The starting design was a nanobody that sat with its CDR2 and CDR3 loops against helices and adjoining loops of a peptidoglycan binding-like domain-containing protein from Campylobacterales.

Target sequence: MKQREAKVSFQALSMGESGTMVYIVQKILNTIGYELKEDGIFSFKTQKAVKEFQETKDTLLVDGIVGYKTMKAIDEMSSISQIDK

Starting nanobody: QVQLVESGGGSVQAGGSLRLSCAASGQLADFENIGWFRQAPGKEREGVAALLGDKKRPYYADSVKGRFTVSLDNAKNTVYLQMNSLKPEDTALYYCAASRRFTIRVLPLEVYDYWGQGTQVTVSA

Backbone model:
């Protein structure tokens, strides 16, 4: 049997992961009012923030995972939160 | 320009109920945050309750949880604050406010760009 074909369009981020993309997500979430440590560690506090954000949007699953749709929505709301000047 | 007009204030004895209304000239669905604030004489204005995002997720100040309910009627383009079990410390001028900016911190007043004139609520012992 041949190995499964892999498709990668966006690498999801979830609890237990760490790195630059987690750090970036934390920074963006903080622009919309969260108070996360920007340590690049996807901890329970980061997961809770993601779940809380997902609960505000009709189109998102509340799973605490930053997939493409969640990342796009966070980025869009961050842009709106910067409209004060 | 969006105009917000509050109504439904009045005098009531402790333990009573009032329902405040806030009518808007623009579509409330276009706002990311819609909230109720209050200011007692000599005190700073404070957040009471708010609705956030597409789902209009409600948030409440600790001092009013379980007693106040915020809701939105899209058909009437009106947001309500149902106030039950009123206490003298709820006496204040109550304001409706709205913002197009998204923030999970919906009770701080600095997020809100549009404000009504206020409606007085007086709760006597």
């Amino acid at each position: 049997m041949k190995q499964r074909e892999a498709k990668v369009s966006f690498q999801a981020l979830s609890m237990g992961e760490s790195g630059t993309m987690v750090y970036i997500v934390q920074k963006i979430l903080n622009t919309i009012g969260y108070e996360l440590k920007e340590d690049g560690i996807f901890s329970f506090k980061t997961q809770k923030a993601v779940k809380e954000f997902q609960e505000t949007k009709d189109t998102l699953l509340v799973d605490g995972i930053v997939g493409y749709k969640t990342m796009k929505a966070i980025d869009e709301m961050s842009s709106i939160s910067q409209i004060d000047k | 320009q969006v105009q917000l007009v509050e109504s439904g204030g009045g005098s009531v004895q402790a333990g009573g109920s009032l329902r405040l209304s806030c009518a808007a000239s623009g579509q409330l669905a276009d706002f990311e945050n819609i909230g109720w604030f209050r200011q007692a004489p000599g005190k700073e204005r404070e957040g009471v309750a708010a609705l956030l995002g597409d789902k209009k997720r409600p948030y409440y100040a600790d001092s009013v949880k379980g007693r106040f309910t915020v809701s939105l009627d899209n058909a009437k383009n009106t947001v309500y604050l149902q106030m039950n079990s009123l206490k003298p410390e709820d006496t204040a001028l109550y304001y409706c406010a709205a913002s197009r900016r998204f923030t999970i911190r919906v009770l701080p007043l600095e997020v809100y760009d549009y404000w009504g004139q206020g409606t007085q609520v007086t709760v006597s012992a």

With each chain numbered sequentially, CDR2 lay along target residues Glu55 to Asp58, while CDR3 covered target Ile32 to Glu35 and a neighbouring hydrophobic patch. CDR1 added a salt bridge to target Lys57. All structures and outcomes here were computed, and none was confirmed by experiment.

## Candidate 1: position 104

The first mutation put alanine in place of Ile104, a CDR3 residue that rested on target Gly33 and Tyr34 and shared a backbone hydrogen bond with Ile32. The predicted complex was far tighter, and this became the parent sequence. Alanine kept those contacts, although binder Thr103 lost its hydrogen bond to the target's Ile32 backbone. A small side chain probably fitted more easily so close to the target's main chain.

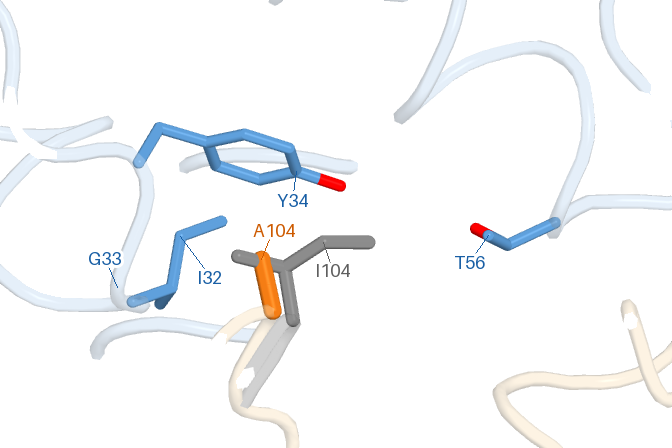
Alanine (orange) in place of Ile104 (gray), with target Ile32, Gly33, Tyr34 and Thr56 in blue. In every panel, a dashed line is a polar contact in that particular model; the text counts only contacts that most of the models share.

## Candidate 2: position 103

Next came valine in place of Thr103, which only grazed target Ile32 and Gly33. This form was predicted to grip far less tightly than the parent. Valine still brushed Ile32, and binder Arg105 gained a salt bridge to target Glu52, but binder Leu52, Arg101 and Phe102 each lost some packing. Exchanging a hydroxyl for a methyl may have shifted the loop.

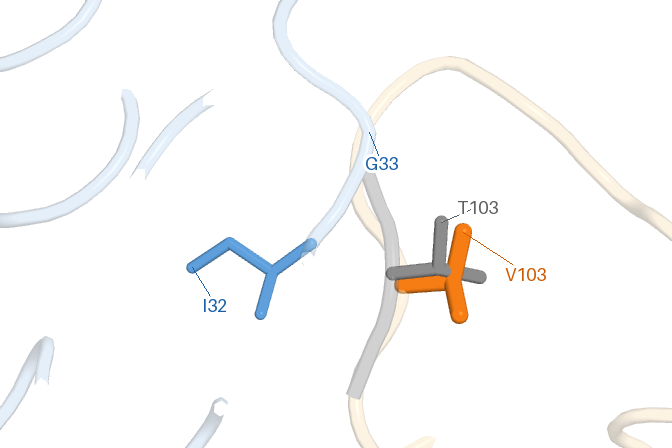
Valine in place of Thr103, beside target Ile32 and Gly33.

## Candidate 3: position 104

Arginine went in place of Ala104, against target Ile32, Gly33 and Tyr34. The modelled interaction was strongly disfavoured. Arginine kept the contacts and even added a salt bridge to target Glu52, so the contacts did not explain the loss, though its bulk may have.

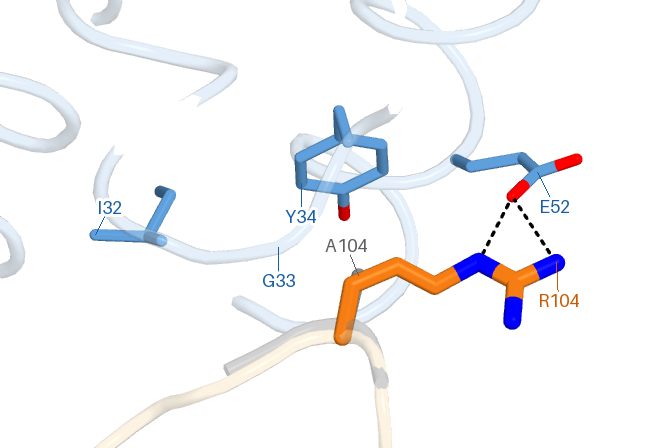
Arginine in place of Ala104, with target Ile32, Gly33, Tyr34 and Glu52.

## Candidate 4: position 103

This candidate had asparagine in place of Thr103, at the fringe of target Ile32 and Gly33. It was expected to bind more strongly and became the parent sequence, with Ala104 retained. Asparagine touched the target just as lightly, but binder Arg101 now reached target Ile80, suggesting an indirect effect through loop shape.

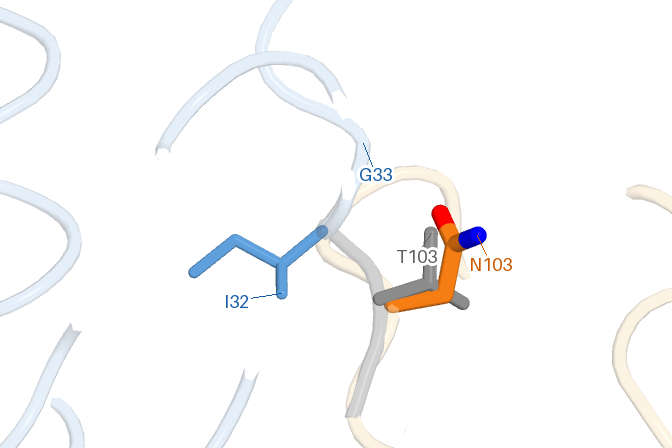
Asparagine in place of Thr103, beside target Ile32 and Gly33.

## Candidate 5: position 100

Tyrosine was tried in place of Arg100, which skimmed target Ile80. This binder was predicted to stick about as well as the parent, which was kept. Tyrosine remained equally peripheral, probably explaining the tolerance, although binder Arg101 lost its contact with Ile80.

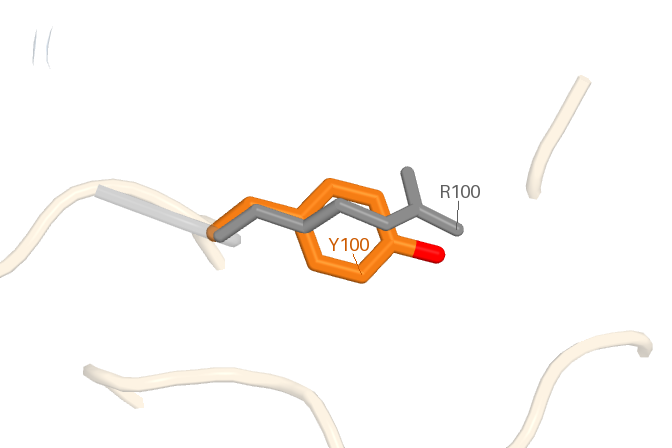
Tyrosine in place of Arg100, with no target residue near enough to draw.

## Candidate 6: position 104

Leucine went in place of Ala104, which lay against target Gly33 and Tyr34. The computed complex was far weaker than the parent's, and the binder could not be placed reliably. With isoleucine, arginine and leucine all trailing alanine, limited room seemed the likeliest cause.

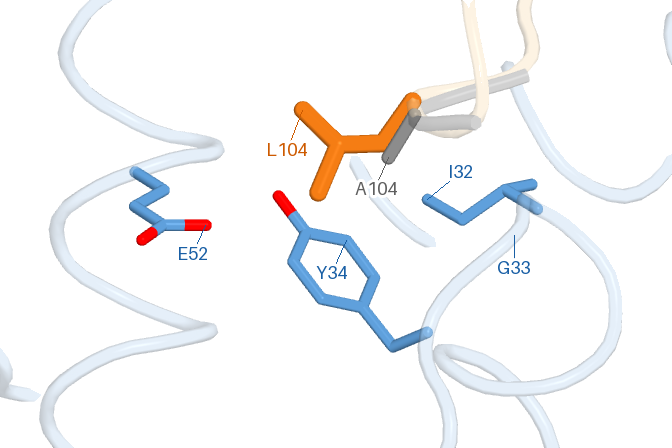
Leucine in place of Ala104, with target Ile32, Gly33, Tyr34 and Glu52.

## Candidate 7: position 105

Tyrosine stood in place of Arg105, which leaned on target Gly33 and formed a salt bridge with Glu35. The predicted grip was much looser. Tyrosine touched both residues and hydrogen-bonded to Glu35, while binder Arg101 left target Ile80. A neutral hydroxyl was apparently a poor substitute for a positive charge beside this carboxylate.

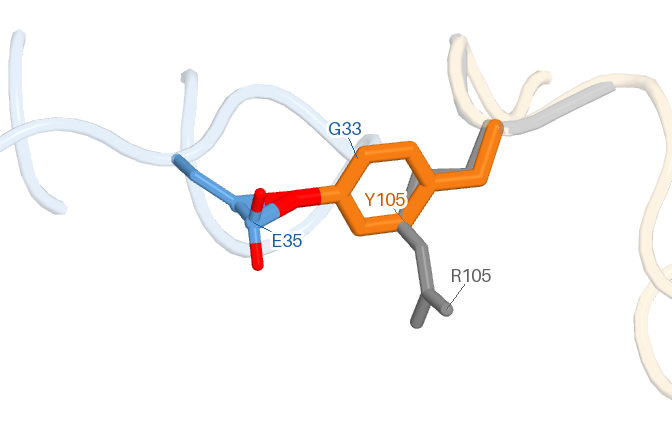
Tyrosine in place of Arg105, facing target Gly33 and Glu35.

## Candidate 8: position 32

In CDR1, leucine went in place of Glu32, which paired with target Lys57 and touched Met77. Binding was heavily disfavoured in the prediction. Leucine met target Met77 and Ile80, and binder Asp54 took over the salt bridge, but binder Phe102 lost contact with target Tyr34 and Lys57. The glutamate may have held that lysine where the aromatic ring could reach it.

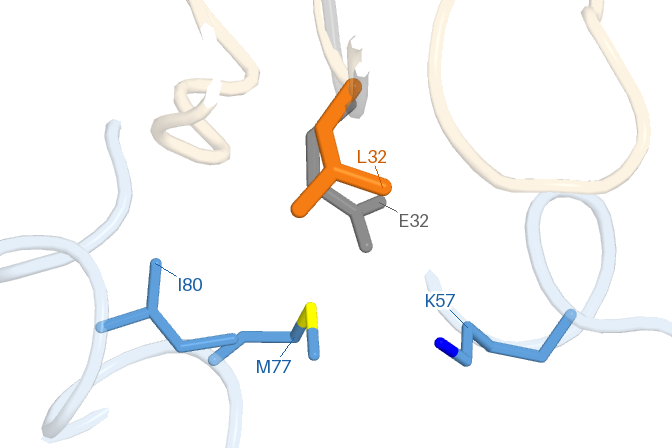
Leucine in place of Glu32, near target Lys57, Met77 and Ile80.

## Candidate 9: position 102

Isoleucine was put in place of Phe102, which nestled among target Ile32, Tyr34, Phe53, Thr56, Lys57 and Met77, its backbone hydrogen-bonded to Ser81. The variant was expected to bind far less strongly. No dependable arrangement emerged; presumably the shorter, branched side chain could not fill the space the ring had occupied.

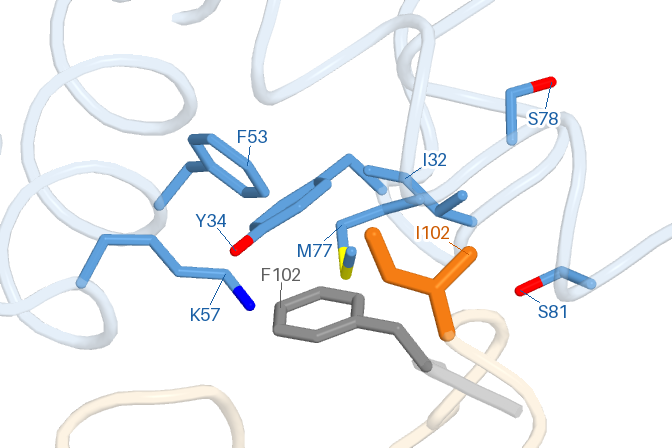
Isoleucine in place of Phe102, laid onto the parent's pose among target residues including Ile32, Tyr34, Phe53 and Met77.

## Candidate 10: position 55

In CDR2, serine went in place of Lys55, which ran along target Thr56, Lys57 and Asp58 and shared a backbone hydrogen bond with Thr56. This binder was predicted to stick far worse than the parent. Its position on the target was uncertain, but losing lysine's length, or its charge near Asp58, could account for the drop.

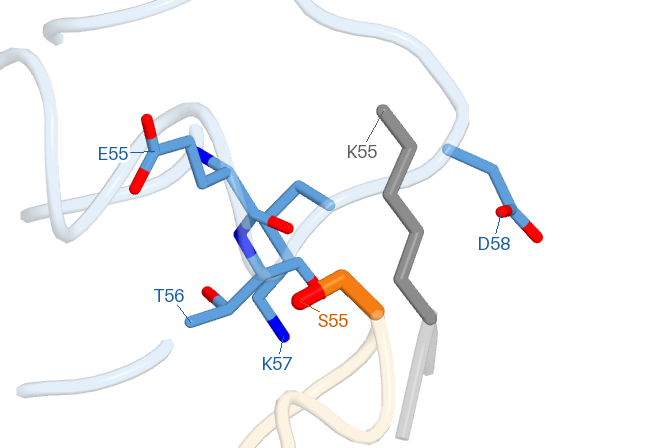
Serine in place of Lys55, laid onto the parent's pose beside target Glu55 to Asp58.

## Candidate 11: position 59

Arginine was tried in place of Tyr59, which made only glancing contact with target Thr56. The modelled complex was much less tight. Arginine scarcely reached target Glu52, and binder Phe102 lost its packing against target Tyr34 and Lys57. The local contacts offered no clear reason for so large an effect.

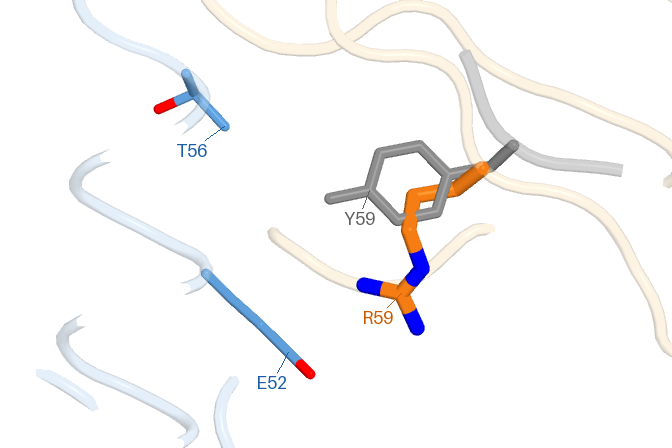
Arginine in place of Tyr59, near target Glu52 and Thr56.

## Candidate 12: position 54

Phenylalanine went in place of Asp54, which touched target Lys57 and Asp58 and hydrogen-bonded to the backbones of Thr56 and Asp58, close to the latter's like charge. This form was computed to grip far less tightly. Only the Thr56 bond survived, and binder Arg101 and Phe102 lost some packing. Aspartate's polar fit apparently outweighed any repulsion.

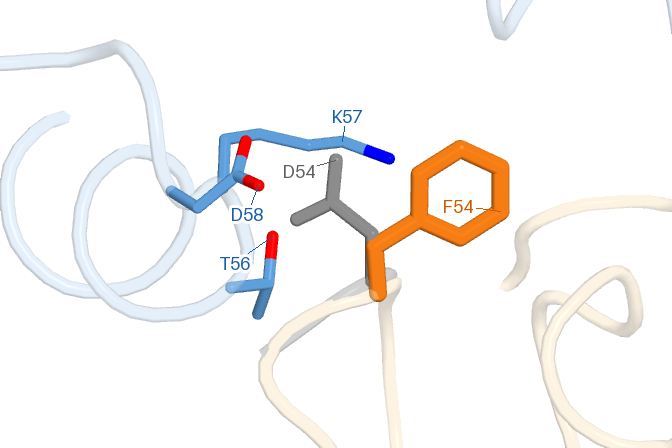
Phenylalanine in place of Asp54, with target Thr56, Lys57 and Asp58.

## Candidate 13: position 105

Proline stood in place of Arg105, the partner of target Gly33 and Glu35. The predicted interaction was sharply disfavoured, with no trustworthy placement of the binder. As with tyrosine, the missing charge was a likely cause, and proline may also have distorted the loop.

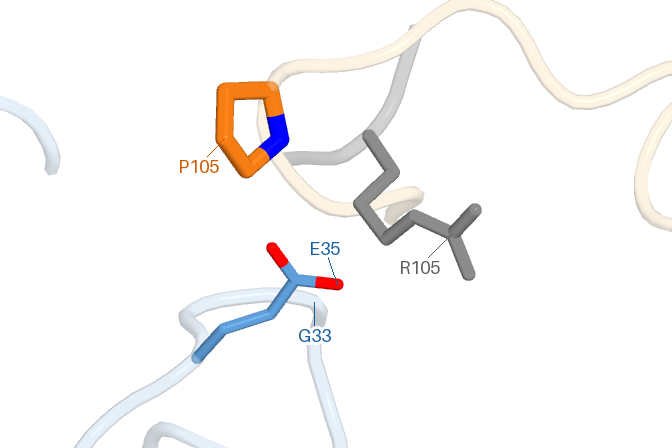
Proline in place of Arg105, laid onto the parent's pose beside target Gly33 and Glu35.

## Candidate 14: position 54

Leucine was put in place of Asp54, opposite target Thr56 to Asp58. The variant was expected to bind much more weakly. Like phenylalanine, leucine kept only the backbone bond to Thr56, and binder Phe102 again lost target Lys57. Since leucine is nearer aspartate in size, lost polarity seemed a better explanation than bulk alone.

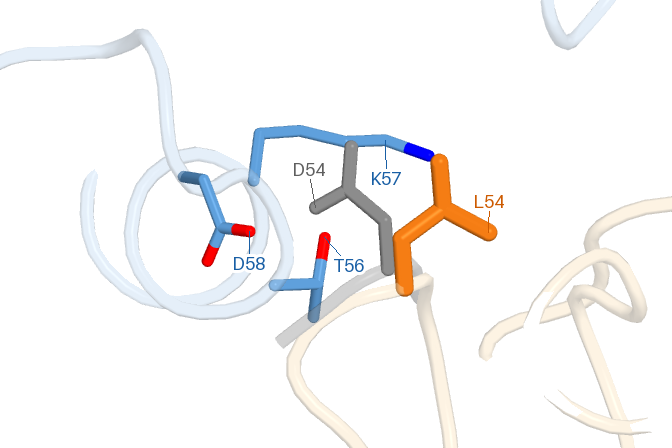
Leucine in place of Asp54, with target Thr56, Lys57 and Asp58.

## Candidate 15: position 102

Histidine went in place of Phe102, in the patch around target Ile32, Phe53 and Met77. In the prediction, this binder stuck far worse. Histidine kept most of the packing and hydrogen-bonded to target Tyr34, but lost Lys57 and Ser81, while binder Lys55 came away from target Thr56 and Lys57. The patch seemed to prefer a larger, nonpolar ring.

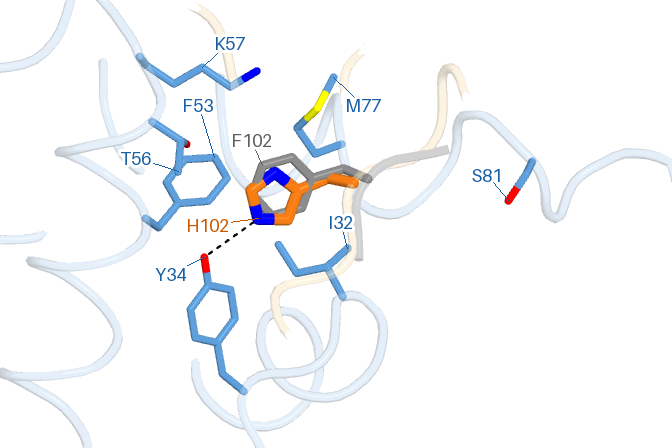
Histidine in place of Phe102, among target residues including Ile32, Tyr34, Phe53 and Met77.

## Candidate 16: position 57

Serine was tried in place of the binder's Arg57, which formed a salt bridge with target Glu55. The computed complex was far weaker, and its geometry could not be trusted. Serine has neither the reach nor the charge for that pairing, which probably explained the loss.

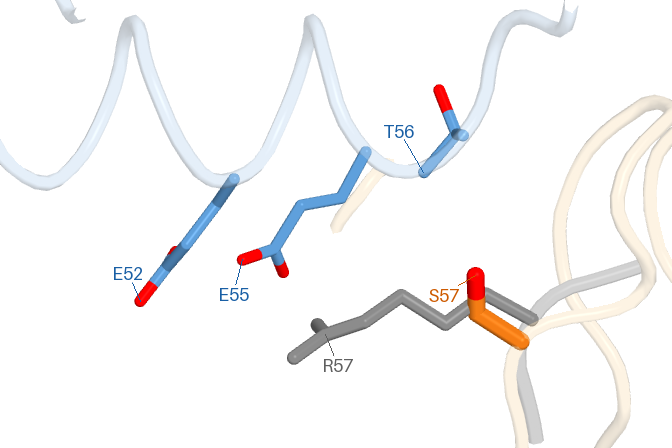
Serine in place of Arg57, near target Glu52, Glu55 and Thr56.

## Candidate 17: position 52

Arginine went in place of Leu52, which rested against target Thr56. This form was predicted to hold the target much less tightly. Arginine still touched Thr56, but binder Lys55 lost its backbone bond there and its packing against target Thr56 and Lys57. The longer, charged side chain may have pushed CDR2 out of position.

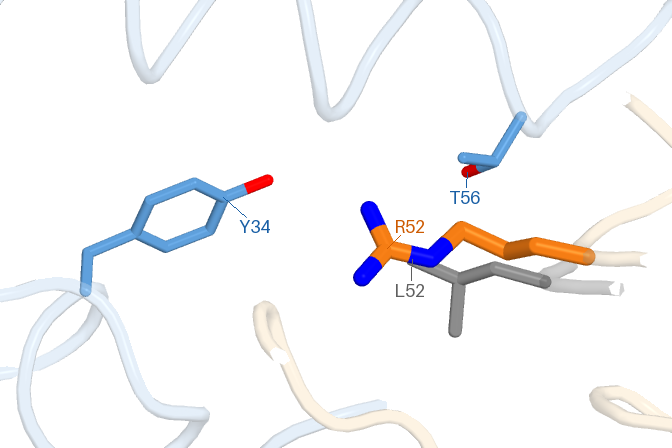
Arginine in place of Leu52, near target Tyr34 and Thr56.

## What this target wants

The best design was candidate 4, with alanine in place of Ile104 and asparagine in place of Thr103. It was predicted to bind far better than the starting nanobody.

Final sequence: QVQLVESGGGSVQAGGSLRLSCAASGQLADFENIGWFRQAPGKEREGVAALLGDKKRPYYADSVKGRFTVSLDNAKNTVYLQMNSLKPEDTALYYCAASRRFNARVLPLEVYDYWGQGTQVTVSA

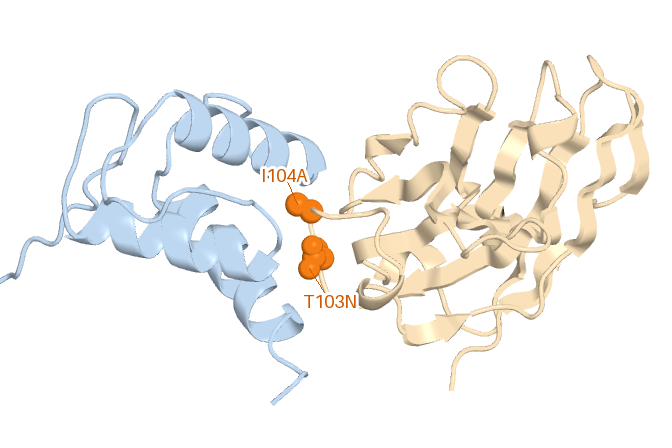
The final complex, with the target pale blue, the binder pale orange and the side chains of Asn103 and Ala104 as orange spheres.

In CDR3, the predictions favoured phenylalanine at 102 to fill the hydrophobic patch and a small residue at 104, where the two backbones met. At 103, asparagine did better than threonine, and nonpolar valine far worse. Around this core they favoured complementary charges: binder Arg105 against target Glu35, binder Arg57 against target Glu55, and binder Glu32 against target Lys57. CDR2 did best with Leu52, Asp54 and Lys55 seated along target Thr56 to Asp58, and with Tyr59 retained.

The predictions argued against bulk at 104, hydrophobic residues at 54, serine at 55, arginine at 52 or 59, and neutral replacements in the salt bridges. Only peripheral position 100 took a substitution with little effect.